A loop methionine stands out at this site on a bacterial thioredoxin-like fold domain-containing protein: the starting nanobody gathers a phenylalanine, an arginine and tryptophans around it.

Target sequence: MKIQVLGMGCAKCHSLEANVREAVAKMGISAEIEPVKDLQKIVGMGVMATPAIAIDGKVVSSGRMLSPSQIMELIKQNQQ

Starting nanobody: EVQLVESGGGLVKPGGSLRLSCAASGFTVSSRITAWFRQAPGKEREFVSAIDKDGGTLYVDSVKGRFTISRDNAKNSLYLQMNSLRAEDTAVYYCAALRIHEEDGDFDWYWGQGTLVTVSS

Folding the sequences together gives this model.
């Protein structure tokens, strides 16, 4: 599983990345966590608002600051 | 005030062509990343194509080779040429311009109101 945190280096982007790392750790799953800061790549992925989360190349959250619990639920919904 | 007004939507047979237009006001069309998105009935809005300030273009894979994004700086307008249309291209098409929030560096989009494209026999 690859989880991308999409945003141009804002404080929310850093907090969201930390929350993703916490969620993955709490679930005990193996995931590659990649911050993506390149504007053209973020736009090309179809992001409607930053910060955003993509799982395996699919944007699953946009323009939201999510708690670790909310991210755990997102991951569960997108494991299949 | 940033405004985007789409036009050119309509009913077309599969294999046909349409050209969408987006008249921009409140900014110079070449000063921002501009894009087309679409929303099919019962589906989420999805990215179609973008053109950056330098003229570089991006396309979602499903439209590559069929759709062409362009702009006309003299008319301050964005265009989407849609060829070889398919039933799955049926959607409301939205013109969009990138907005970067200086206070935190996040972005979202300014949106037009959309123009309906129906591809049907």
């Amino acid at each position: 599983m690859k989880i991308q945190v999409l945003g141009m280096g804002c404080a929310k982007c850093h907090s969201l990345e930390a929350n993703v790392r916490e969620a993955v750790a709490k679930m005990g799953i193996s995931a590659e966590i990649e911050p993506v800061k390149d504007l053209q790549k973020i736009v090309g992925m179809g992001v409607m608002a930053t910060p955003a989360i993509a799982i395996d190349g699919k944007v699953v959250s946009s323009g939201r600051m999510l708690s670790p619990s909310q991210i755990m639920e997102l991951i569960k919904q997108n494991q299949q | 005030e940033v405004q985007l007004v789409e036009s050119g939507g309509g009913l077309v047979k599969p294999g046909g062509s349409l050209r969408l237009s987006c008249a921009a006001s409140g900014f110079t069309v070449s000063s921002r990343i501009t894009a087309w998105f679409r929303q099919a009935p019962g589906k989420e809005r999805e990215f179609v194509s973008a053109i950056d300030k330098d003229g570089g273009t991006l396309y979602v894979d499903s439209v590559k080779g069929r759709f062409t994004i362009s702009r006309d700086n003299a008319k301050n307008s964005l265009y989407l040429q849609m060829n070889s249309l398919r039933a799955e291209d049926t959607a409301v098409y939205y013109c969009a311009a990138l907005r970067i929030h200086e206070e935190d560096g996040d972005f979202d989009w300014y949106w037009g109101q959309g123009t309906l494209v129906t591809v049907s026999s």

That methionine is target Met48. Nearby, the nanobody's CDR3 loop covers a largely hydrophobic surface, while CDR2 reaches target Gln40. Numbering is sequential along each chain, and residues belong to the nanobody unless marked as the target's. All structures and outcomes here are computed predictions, untested by experiment. Each trial is compared with the parent sequence, the best design so far.

Problem 1. Is Leu98Glu/Phe107Asn likely to harm binding?

Solution. Yes, the predicted harm is large. In the parent sequence, both CDR3 residues touch target Leu39, and Phe107 also lies against target Met8, Ile42, Val47 and Thr50. The variant has no reliable pose, plausibly because polar side chains suit this greasy patch poorly.

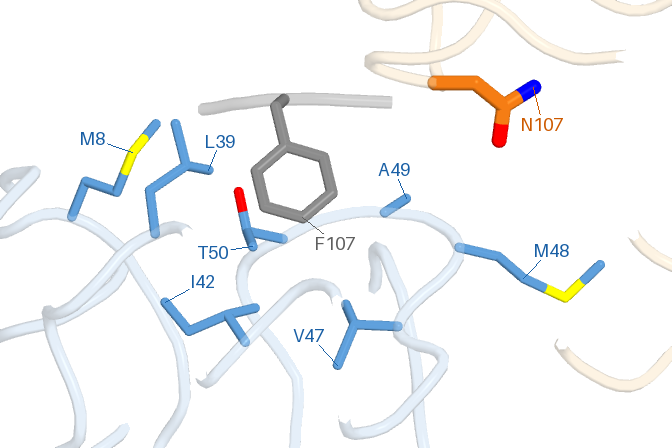
Phe107Asn overlaid on the parent pose, with the old side chain gray, the new one orange, and target residues including Leu39 and Thr50 blue. Dashes in these pictures mark polar contacts in a single prediction; a bond that most other predictions lack is treated as absent in the text.

Problem 2. Is Phe107Arg/Trp109Ser an improvement or a regression?

Solution. A predicted regression. In CDR3, Trp109 covers target Val43 and Met48 and hydrogen-bonds to the target Val47 backbone. Ser109 keeps only target Met48, Arg107 finds no steady partner, and the pose changes. Lost aromatic packing probably contributes.

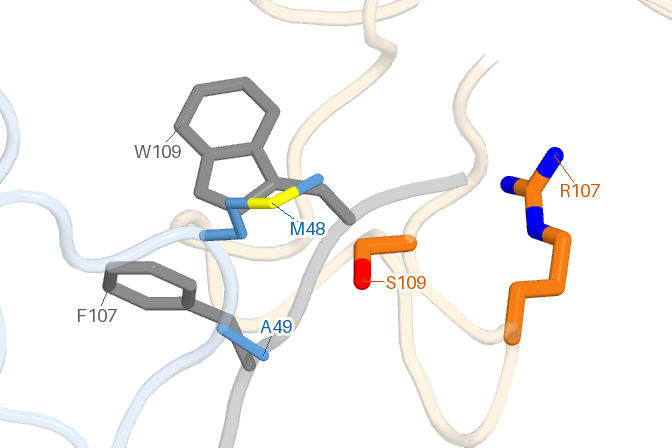
Phe107Arg/Trp109Ser near target Met48 and Ala49, with the parent overlaid on the new pose.

Problem 3. Does Asp108Ala do anything to binding at all?

Solution. Yes, it is predicted to weaken it greatly. Asp108 in CDR3 rests against target Ala49, and with alanine the nanobody cannot be placed confidently. That modest contact does not explain so large a loss.

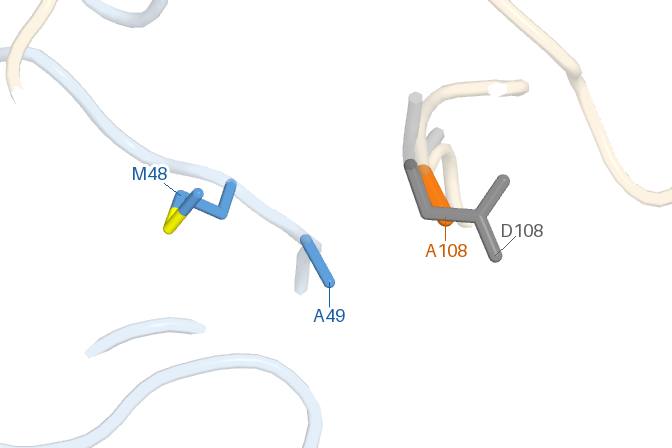
Asp108Ala beside target Met48 and Ala49.

Problem 4. Is Ile100Asp/Asp108Pro affinity-enhancing, affinity-reducing or neutral?

Solution. Strongly affinity-reducing, as modelled. The original CDR3 residues touch target Met8 and Ala49, respectively, whereas the variant has no dependable pose. A charge beside methionine or proline's backbone constraint could be responsible.

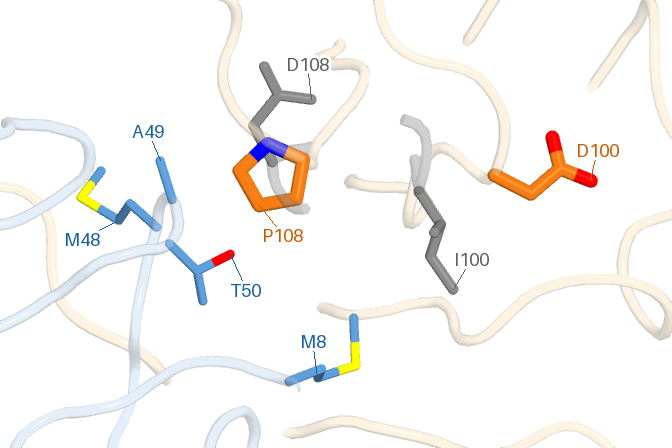
Ile100Asp/Asp108Pro overlaid on the parent pose, near target Met8 and Ala49.

Problem 5. Is Asp52Gly/Leu98Phe likely to hurt binding?

Solution. Yes, it is predicted to hurt. Glycine removes the hydrogen bond from CDR2 to target Gln40, while Phe98 retains leucine's contact with target Leu39. The lost bond and the added bulk are both possible causes.

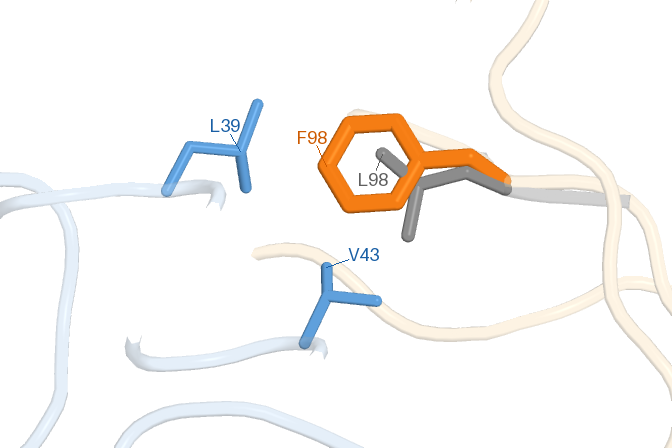
Leu98Phe beside target Leu39 and Val43.

Problem 6. Does Gly105Asn improve on the parent sequence or fall behind it?

Solution. It improves predicted binding and is carried forward. Gly105 in CDR3 only grazes target Met8, but asparagine's amide hydrogen-bonds to that residue's backbone. Neighbouring Asp106 also gains a hydrogen bond to target Thr50. Together, these may anchor the loop.

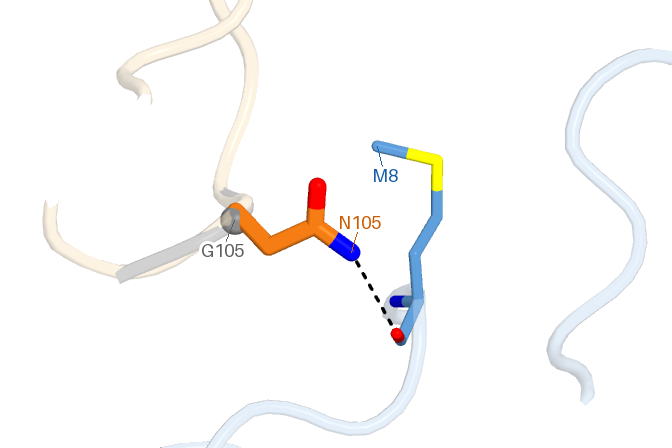
Gly105Asn beside target Met8.

Problem 7. Does Asn105Trp affect binding?

Solution. Yes, it weakens computed binding. Tryptophan merely brushes target Met8, Cys10 and Thr50, and both newly gained hydrogen bonds disappear. Bulk seems a poor substitute for a well-placed polar group.

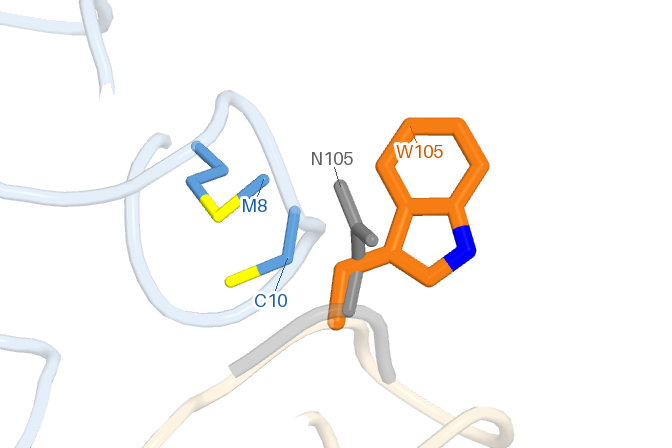
Asn105Trp beside target Met8 and Cys10.

Problem 8. How would you classify the effect of Asp52Tyr/Asp104Thr on affinity?

Solution. Predicted to enhance it, so both mutations are kept. Tyr52 hydrogen-bonds to the target Gln40 backbone and adds packing against target Gln40 and Val43, while Leu58 now meets target Gly44. In CDR3, Thr104 gives up the salt bridge to target Lys12 and scarcely reaches target Cys10, and Ile100 leaves target Met8. The ring's packing may outweigh these losses, though neither mutation is tested alone.

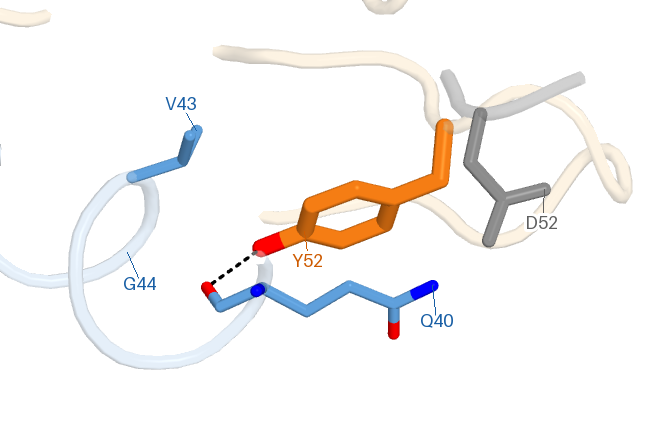
Asp52Tyr beside target Gln40, Val43 and Gly44.

Problem 9. Is Tyr52Asp/Asn105Gly likely to be harmful?

Solution. Yes, weaker binding is expected. Asp52 still hydrogen-bonds to target Gln40, but the ring's packing and Asn105's bond to target Met8 are gone. Phe47 replaces Leu58 against target Gly44. Thr104 remains, so it appears unable to sustain the gains by itself.

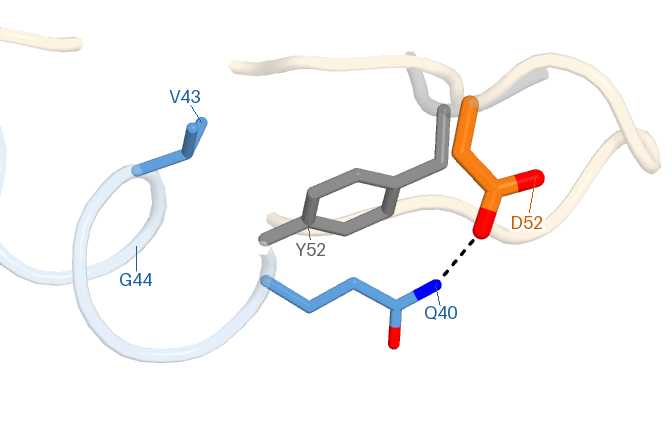
Tyr52Asp beside target Gln40, Val43 and Gly44.

Problem 10. Is Phe107Met an improvement or a regression?

Solution. Neither; predicted binding is on par, and Phe107 stays. Methionine keeps the hydrogen bonds to target Thr50 but packs only against target Val47 and Thr50. Asp106 loses its packing, while Ile100 regains target Met8. A flexible hydrophobic side chain apparently suffices here.

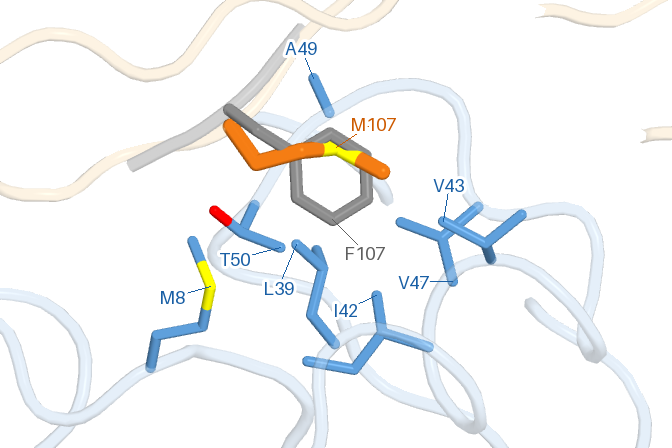
Phe107Met among target Met8, Leu39, Val47 and Thr50.

Problem 11. Does Ala50Phe/Tyr52Glu change binding at all?

Solution. Yes, modelled binding is far weaker. In CDR2, Ala50 hardly reaches target Val43, whereas Phe50 meets target Gln40, Val43 and Gly44. Glu52 still touches and hydrogen-bonds to target Gln40, but positions 52 and 33 both lose target Val43. The new ring may displace better packing.

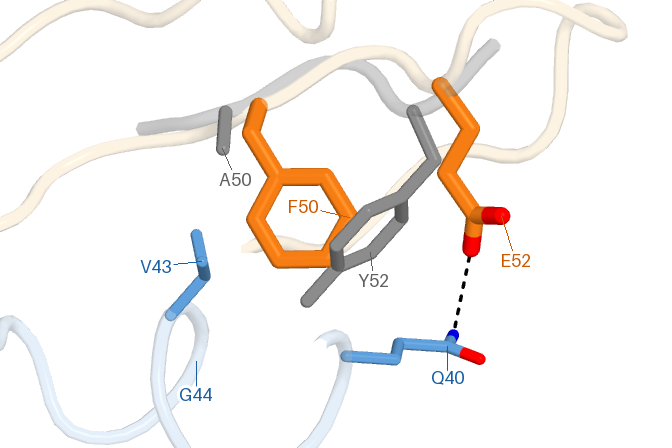
Ala50Phe/Tyr52Glu beside target Gln40, Val43 and Gly44.

Problem 12. Is Asn105Phe affinity-enhancing, affinity-reducing or neutral?

Solution. Affinity-reducing, by prediction. Phenylalanine only skims target Met8 and Thr50, and its ring cannot replace asparagine's hydrogen bond. Ile100 returns to target Met8, apparently without making up the difference.

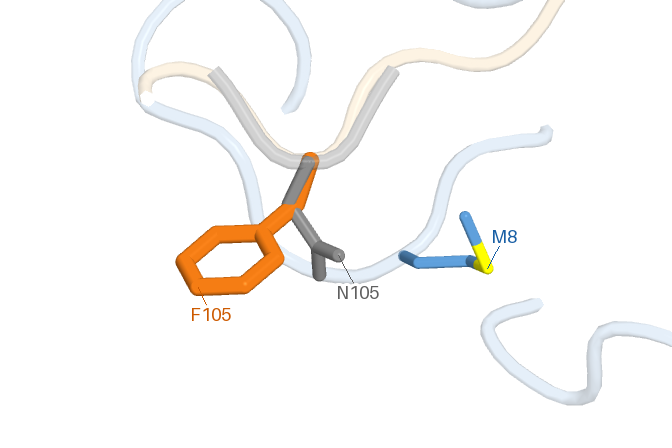
Asn105Phe beside target Met8.

Problem 13. Is Phe107Ser/Trp109Leu likely to harm binding?

Solution. Yes, severe harm is predicted. The rings spanning the target surface from Met8 to Met48 are removed, and no reliable pose emerges. Serine is probably too small and polar, and leucine lacks tryptophan's side-chain hydrogen-bond donor, but their effects cannot be separated.

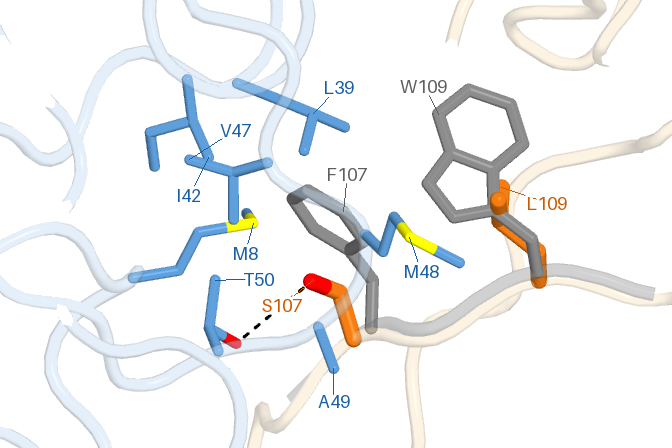
Phe107Ser/Trp109Leu near target Leu39, Val47, Met48 and Thr50.

Problem 14. Is Phe107Gln a step forward or back?

Solution. A large predicted step back. Glutamine keeps the hydrogen bonds to target Thr50 but packs against nothing else. Asn105 loses its bond to target Met8, and Asp106 its packing against target Cys10 and Thr50. Since similarly sized methionine is tolerated, hydrophobicity seems to be what matters.

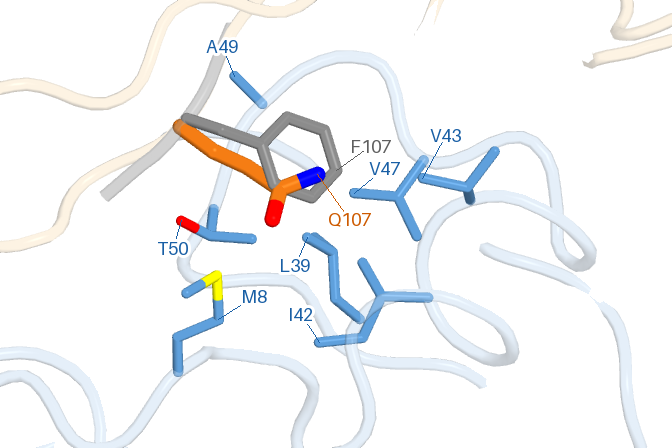
Phe107Gln among target Met8, Leu39, Val47 and Thr50.

Problem 15. Does Asp106Lys/Trp109Arg make any difference to binding?

Solution. Yes, computed binding drops sharply. Asp106 normally lies against target Cys10 and Thr50, and Trp109 against target Val43 and Met48. The variant cannot be placed with confidence. Positive charges may be unwelcome near target Lys12 or on the hydrophobic patch.

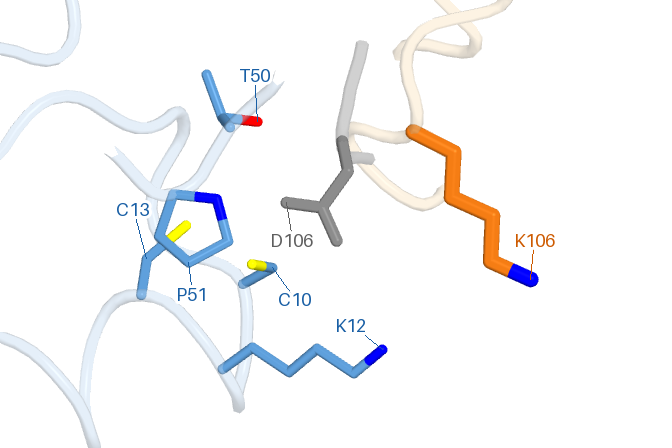
Asp106Lys near target Cys10, Lys12 and Thr50.

Problem 16. Does Leu58Val/Leu98Ile enhance affinity, reduce it or leave it unchanged?

Solution. It enhances predicted affinity, and both mutations are kept. Val58 in CDR2 still touches target Gly44, and Ile98 in CDR3 still touches target Leu39. Beta-branched side chains may fit more snugly, but the unchanged contacts do not explain the gain.

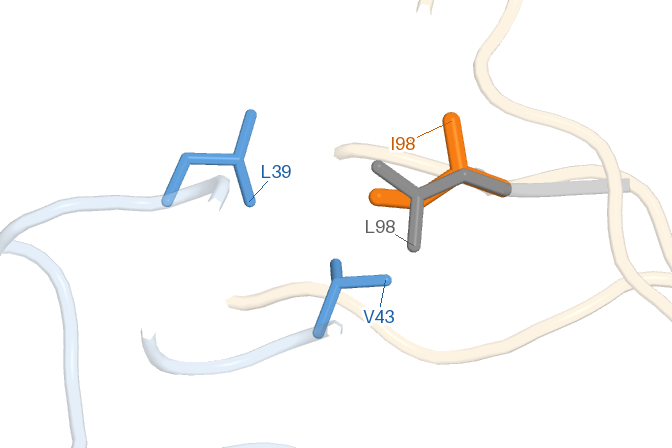
Leu98Ile beside target Leu39 and Val43.

The best design carries Asp52Tyr/Leu58Val/Leu98Ile/Asp104Thr/Gly105Asn. It is predicted to bind far better than the starting nanobody, with a confidently modelled interface.

Final sequence: EVQLVESGGGLVKPGGSLRLSCAASGFTVSSRITAWFRQAPGKEREFVSAIYKDGGTVYVDSVKGRFTISRDNAKNSLYLQMNSLRAEDTAVYYCAAIRIHEETNDFDWYWGQGTLVTVSS

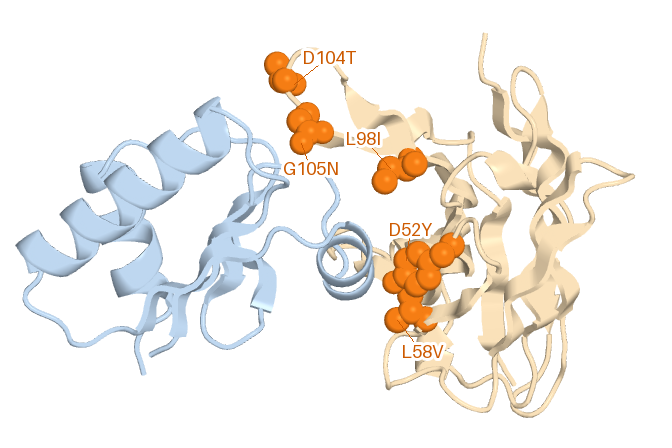
The final complex, with the target pale blue, the nanobody pale orange and the mutated side chains as orange spheres.

For this target, the predictions favor a hydrophobic centre edged with hydrogen bonds to the target backbone. Position 107 suits phenylalanine or methionine, with its backbone bonded to target Thr50. Trp109 joins framework Phe37, Arg45 and Trp111 around target Met48 and appears worth keeping, although it is only replaced alongside other mutations. At the edge, the predictions favor asparagine at 105 and aspartate at 108. Paired mutations also support tyrosine at 52, valine at 58, isoleucine at 98 and retaining Asp106, while the salt bridge from position 104 appears dispensable.

The predictions disfavor polar or charged side chains at 107, aromatic rings at 105 and the loss of Asp108. Less certainly, they argue against charges at 98 or 109 and added bulk at 50.